# Shaping a minibinder against NAD(P)H-quinone oxidoreductase subunit I

Our target is a bacterial protein annotated as NAD(P)H-quinone oxidoreductase subunit I, chloroplastic: MSIKGWITVDERFCKGCELCVHFCPQQALGLAWDRLTPKGYHPVRLVDPERCTGCEVCAVVCPEGAITVYRQAPVRARRAPSLA

We start from this 93-residue minibinder: LPPIESPEEYVAAHRRIRDRLFARLRAIVDEPDAERRARAIMRETGREFNAAADAYEEYNSNEEAERILRREQRGQHREIRRLMRRIFRRDDQ

This is the structural model for those sequences.
């Protein structure tokens, strides 16, 4: 089942290096070409938020540690008994 | 996947996936197609992270597990930076 995810980006640390853009398996990320951070970089953002599954890859590959990933669990989060 | 029933099990599963990722990346950094191989590894790793999160019903409500994992991830920035420079063949800084 697909889960909806999102990210936050700490723009004090993001340098617009595009590693997370290149590695996102859902191709949901891109640079915000219409803004600059105080350090003069174009920060990353979800350009296609509906594609994000919250898979953590972008946070793991970010060399600056600028990305935090969140997921919305399915509404069945209260119960998932193991029947196996 | 077997269900994950505690925050400790979730953290352990996430650590295994992450540690395996770094081991796989280290194994391919010197190959001529390292960038392509790294992309494939990341796609597989993303599926593994999603499967672990799907197995853990309380993922979004467990701030302690997420805090632990984010702290550990921040402690690995130097290694991931080094690996990514080698994979993308960037100059020294």
């Amino acid at each position: 089942m697909s889960i909806k995810g999102w990210i936050t980006v700490d723009e004090r640390f993001c340098k617009g290096c595009e590693l997370c853009v290149h590695f996102c398996p859902q191709q949901a990320l891109g640079l915000a070409w219409d803004r600059l951070t105080p350090k003069g970089y174009h920060p990353v953002r979800l350009v296609d938020p509906e594609r994000c599954t919250g898979c953590e890859v972008c946070a793991v590959v970010c060399p600056e540690g600028a990305i935090t990933v969140y997921r919305q669990a399915p509404v069945r989060a209260r119960r998932a008994p193991s029947l196996a | 996947l077997p269900p994950i029933e505690s925050p400790e099990e979730y953290v352990a599963a996430h650590r295994r996936i992450r540690d395996r990722l770094f081991a796989r990346l280290r194994a391919i950094v010197d190959e001529p197609d390292a960038e392509r191989r790294a992309r494939a590894i990341m796609r597989e790793t993303g599926r593994e992270f999603n499967a672990a999160a799907d197995a853990y019903e309380e993922y979004n409500s467990n701030e302690e597990a997420e805090r632990i994992l984010r702290r550990e991830q921040r402690g690995q920035h130097r290694e991931i930076r080094r690996l990514m420079r080698r994979i993308f063949r960037r100059d020294d800084q």

Let's walk across the site, where residues are the binder's unless I assign them to the target. At one end, A38, M42, M84 and F88, from helices 2 and 3, gather on a hydrophobic patch around target F23. In the middle, F49 covers target C55, E56 and V60. At the other end, the tip of helix 2 and the following loop meet the strand carrying target R71.

None of these binders has been made or tested, so all structures and binding effects are computed predictions. We compare each candidate with the parent sequence, the best design up to that point.

## The hydrophobic patch and the tip of helix 2

We begin with P3S/R39F/M84L, which is predicted to make the interaction weaker than the parent sequence's. Position 3 makes no lasting contact, and L84 keeps methionine's partners, target L19, F23 and V61. F39, however, loses arginine's hydrogen bond to the target H22 backbone and its contact with target F23, while H77 leaves target G65. Position 39 is a plausible culprit, but the swaps come together.

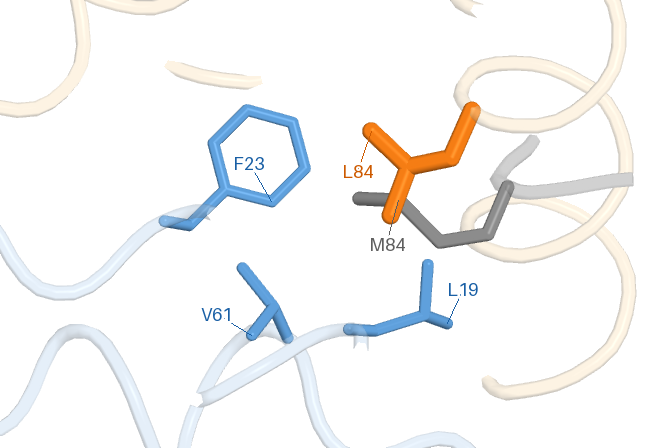
M84L beside target L19, F23 and V61, with the old side chain gray, the new one orange and target residues blue. In every panel, a dashed line is a polar contact in that particular model; the text goes by what most predictions agree on, which may be fewer bonds.

The E57F variant's modelled grip on the target is looser than before. This loop glutamate has no regular partner, whereas phenylalanine reaches target R71 and P74. H14 gains a hydrogen bond to target E56, but Y59 loses touch with target R71, so the new ring may be displacing a useful neighbour.

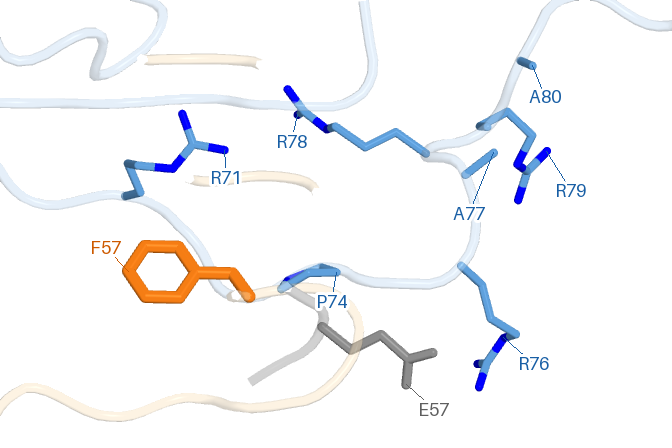
E57F with target R71, P74 and R76 through A80.

Next comes D54W/N60E/H77R: likely a far poorer binder than the parent sequence. W54 lies against target S2 and I3 but cannot keep aspartate's salt bridge to target R71. E60 loses the hydrogen bond to that arginine's backbone, and position 77 trades target G65 for target E64. The binder shifts, perhaps because both polar links to target R71 go at once.

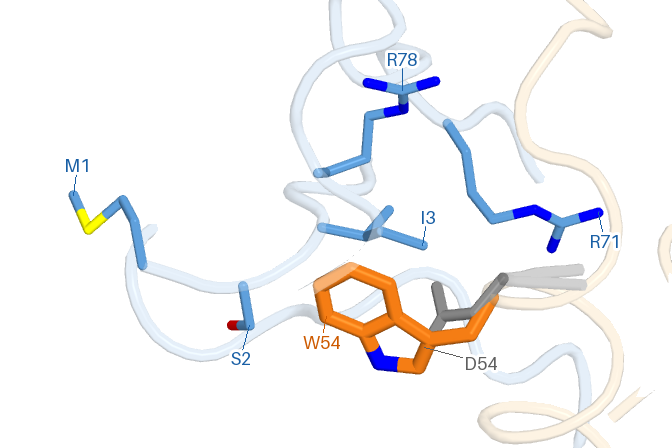
D54W near target S2, I3 and R71.

With R39Y/N50R/D54S, the binder is expected to hold the target far less firmly. The original side chains hydrogen-bond to the target H22 backbone and target T53, and pair with the charge of target R71. Replacing them may remove anchors all along helix 2, but the variant cannot be placed reliably, so its contacts are unknown.

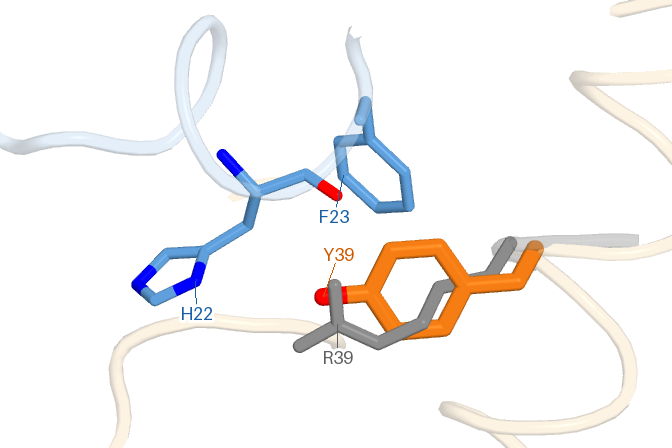
R39Y beside target H22 and F23, with the variant laid onto the earlier design's pose.

## The loop facing target R71

Relative to the parent sequence, E57S makes the computed interaction neither stronger nor weaker. Neither glutamate nor the smaller serine settles against the target, which suggests the charge matters little in this setting. We keep the starting design.

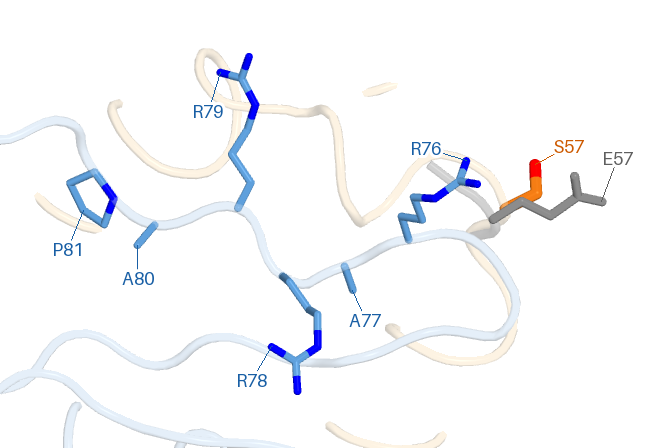
E57S alongside target R76 through P81.

The N60L variant's predicted grip is about as tight as before. Leucine cannot make asparagine's hydrogen bond to the target R71 backbone, and only grazes target R71 and Q72. I80 picks up target P63, while R39, Y59 and M84 shed contacts. These changes don't readily explain the tie, and N60 stays.

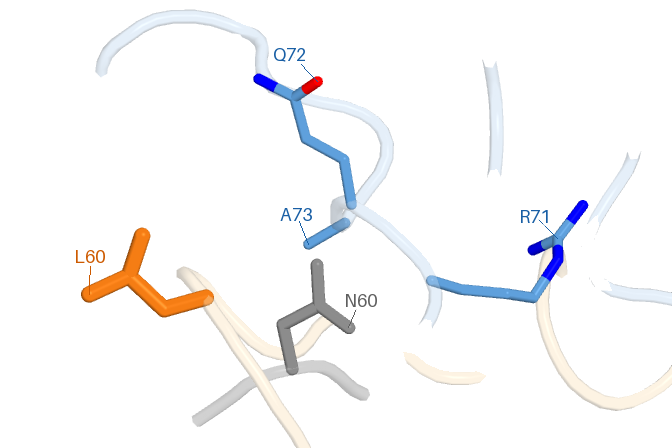
N60L next to target R71, Q72 and A73.

Now Y59R: likely a better binder than the parent sequence. Tyrosine hydrogen-bonds to target E56 and leans on target R71, while arginine finds no stable partner. Elsewhere, though, H14 now hydrogen-bonds to target E56, and E57 forms a salt bridge with target R71. The benefit may therefore be indirect, outweighing contacts lost by R39 and F49. We carry Y59R forward.

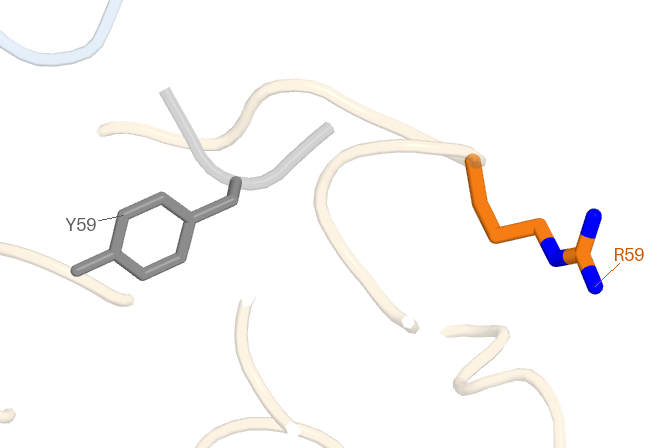
Y59R with the old binder laid onto the new pose and no target residue near enough to draw.

## Along helices 2 and 3 and their connecting loop

With N50L, the modelled binder holds the target less firmly than this new parent sequence does. Leucine touches target T53, C55 and R71, and F49 regains target E56, but asparagine's hydrogen bond to target T53 is gone. In this setting, the added nonpolar contact apparently doesn't repay that loss.

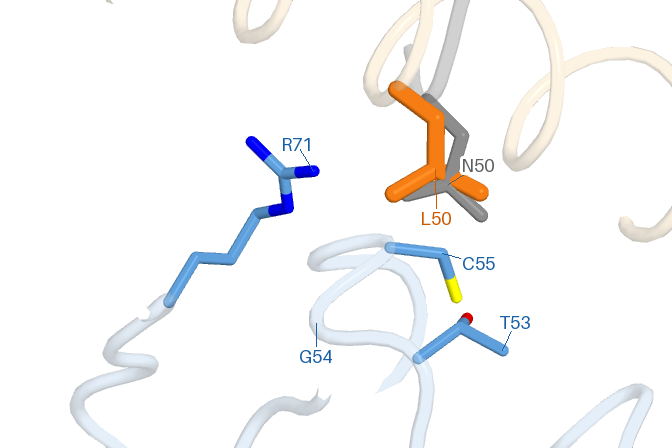
N50L among target T53, G54, C55 and R71.

M42I/E57L/R70Q makes the predicted interaction much weaker. In the parent sequence, M42 nestles among target F23, V57 and V61, E57 pairs with target R71, and R70 rests on target T68. Branched isoleucine may fit less well than flexible methionine, and leucine cannot form a salt bridge. No dependable arrangement emerges, however, and we cannot separate the swaps.

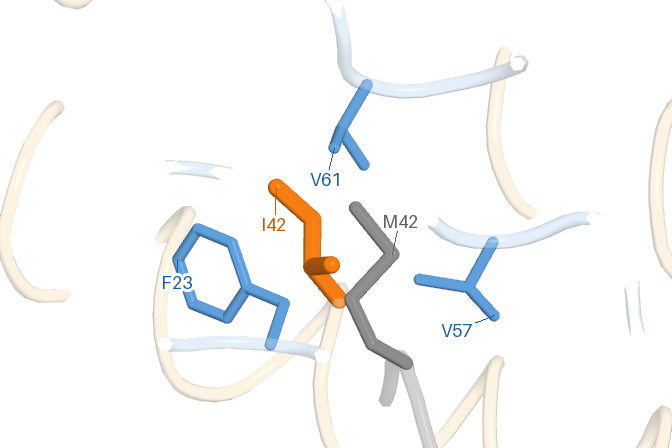
M42I with target F23, V57 and V61.

The E66K variant's computed grip is looser than before. On helix 3, glutamate has no lasting partner, and lysine merely brushes target V69 and Y70. As the binder moves, F49 and F88 gain contacts, but H14 loses its hydrogen bond to target E56, R39 leaves target F23 and H77 leaves target G65. The move seems to cost more than it brings.

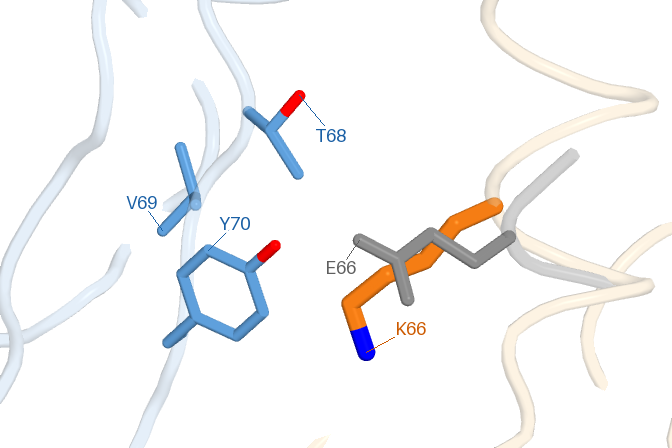
E66K near target T68, V69 and Y70, with the old binder superimposed on the new pose.

Take E58D in the loop: likely a poorer binder than the parent sequence. Aspartate keeps the charge on a shorter side chain and meets target R78, where glutamate has no consistent contact. R39 also reaches target H22. The contacts don't explain this decline.

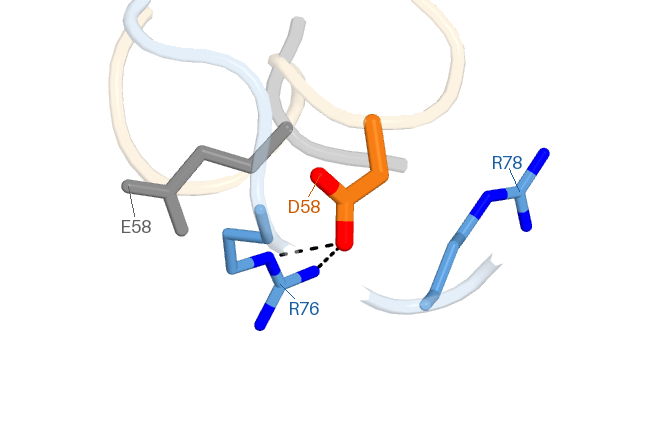
E58D near target R76 and R78, with the old binder laid onto the new pose.

## Around target F23 and target R71

With R39L, the binder is predicted to hold the target less firmly. Leucine keeps arginine's contact with target F23 and adds target H22. R43 and F88 also gain contacts, while H77 loses target G65. Arginine's long stem and polar tip may suit the edge of this patch better than a purely hydrophobic group.

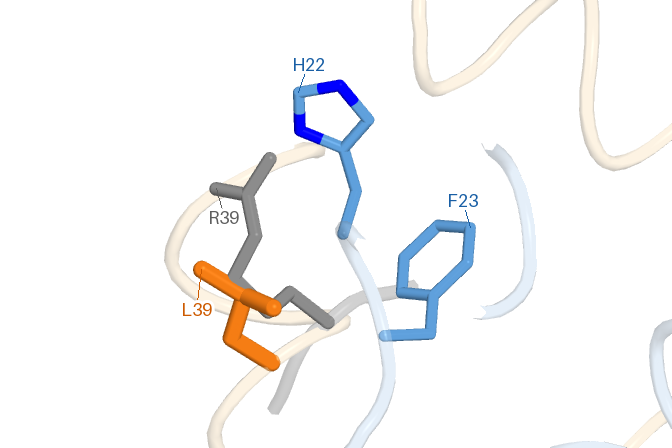
R39L against target H22 and F23.

Compared with the parent sequence, M84F weakens the modelled interaction. The ring retains methionine's partners, target L19 and F23, and also reaches target H22. But the binder shifts, and A38 comes away from target F23. A rigid ring may crowd a space that methionine can bend to fit.

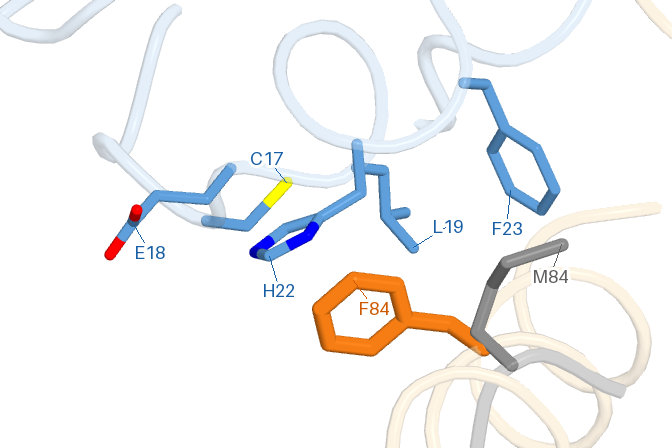
M84F by target L19, H22 and F23, with the old binder overlaid on the new pose.

The N50S/A53D/E57Y variant's expected grip is far looser than before. These swaps replace N50, which hydrogen-bonds to target T53, along with A53 and E57, which meet target R71 through nonpolar contact and a salt bridge respectively. An aspartate near that arginine sounds attractive, yet the complex is too uncertain for us to read new contacts or blame any one swap.

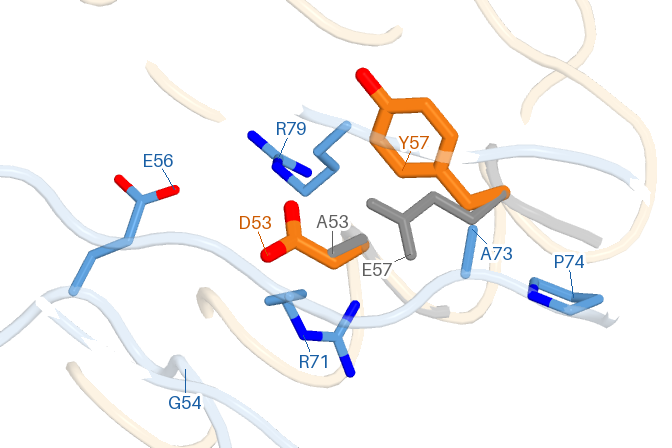
E57Y and A53D near target E56, R71 and P74, with the variant placed on the earlier design's pose.

Then A38L: likely a much poorer binder than the parent sequence. Both alanine and leucine touch target F23, but with leucine present, M84 loses that ring. L21 and I80 gain contact with target V60 without rescuing the result. I infer that space is tight here, and that alanine lets both helices close around target F23.

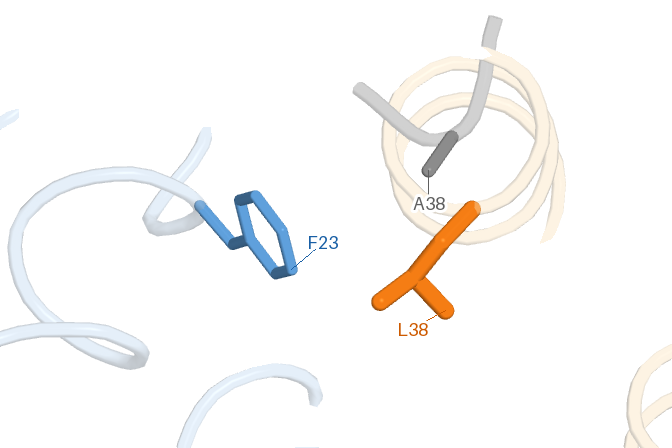
A38L beside target F23.

## The target's T53 loop and Y70 strand

With N50L/E66K/Q76R, the binder is computed to hold the target more firmly. L50 gives up the hydrogen bond to target T53 and spreads over target T53, G54, C55 and R71. Where E66 has no regular partner, K66 lies along target T68 and Y70 and hydrogen-bonds to the target V69 backbone. Position 76 makes no lasting contact either way. The binder resettles, bringing N60 against target Y70 and restoring R39's bond to the target H22 backbone, while A53 and E57 release target R71.

Remember that N50L and E66K each fare worse alone on the same parent sequence. The combination may allow a placement in which lysine fully engages the strand, though Q76R's share is unknown. All three swaps go forward.

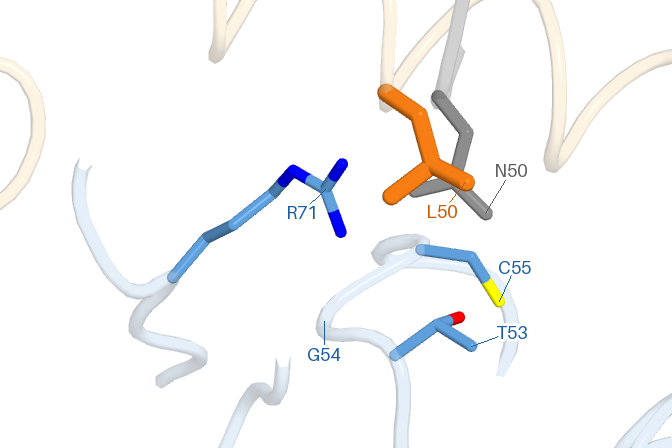
N50L, within N50L/E66K/Q76R, among target T53, G54, C55 and R71.

Relative to that parent sequence, R59Y makes the predicted interaction stronger. Arginine by now rests on target R71. The restored tyrosine lies against target V69, Y70 and R71, and hydrogen-bonds to target E56 and the target V69 backbone. E63 also gains target Y70, while H14's hydrogen bond to target E56 becomes a simple contact. Our earlier preference has reversed, plausibly because the shifted binder gives tyrosine a better seat on the strand. We keep Y59.

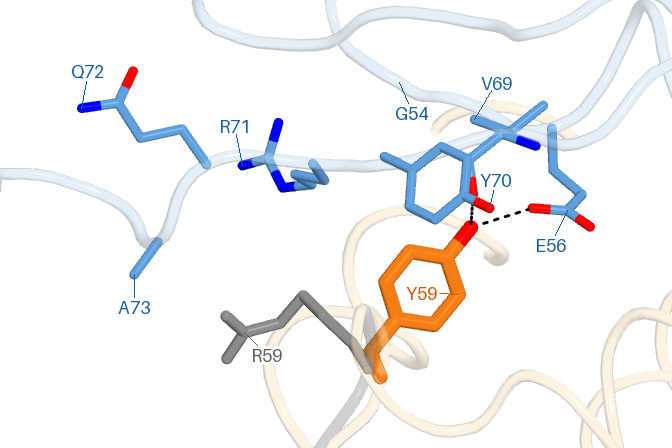
R59Y with target E56, V69, Y70 and R71.

The Y59E variant's modelled grip is looser than before. Glutamate loses tyrosine's hydrogen bonds and broad contact with the strand, and only skims target R71, although R70 gains target T68. Losing the ring probably hurts, as may placing a negative charge near target E56. Tyrosine stays.

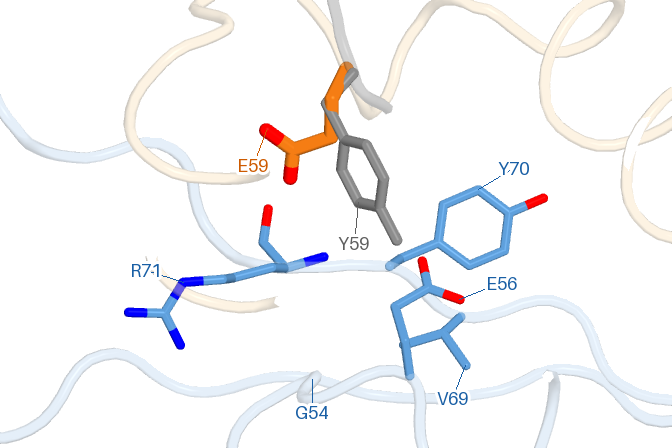
Y59E with target E56, V69, Y70 and R71.

## The interface as a whole

The best design is the starting sequence plus N50L/E66K/Q76R, and it is predicted to bind far better than the start: LPPIESPEEYVAAHRRIRDRLFARLRAIVDEPDAERRARAIMRETGREFLAAADAYEEYNSNEEAKRILRREQRGRHREIRRLMRRIFRRDDQ

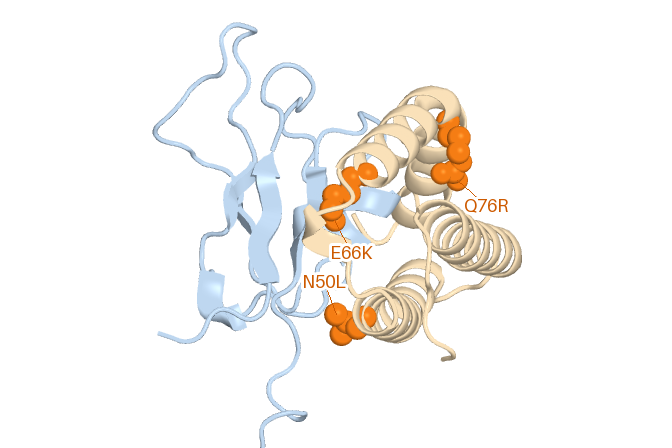
The final complex, with the target pale blue, the binder pale orange and the side chains changed by N50L/E66K/Q76R as orange spheres.

So what does this target want? Around target L19, F23 and V61, the predictions favor a fitted hydrophobic surface: small A38, flexible M42 and M84, and aromatic F88, with arginine at position 39. They disfavor extra bulk at 38, a ring at 84 and leucine at 39.

Across the middle, the favored design keeps aromatic F49 on target E56 and V60, while polar Q73 and R74 hydrogen-bond to the target's backbone. Along the strand, it uses acidic D54 to pair with target R71, and Y59, N60 and K66 to combine side-chain contact with backbone hydrogen bonds, supported by E63 and R70.

These preferences depend on context. The predictions favor L50 and K66 together with R76, but neither alone, and they prefer tyrosine over arginine at 59 once that set is present. They argue against glutamate at 59, phenylalanine at 57 and replacing several polar anchors at once. Finally, judge any added contact by what happens to its neighbours, because the predictions often penalize a swap that gains one contact while displacing another.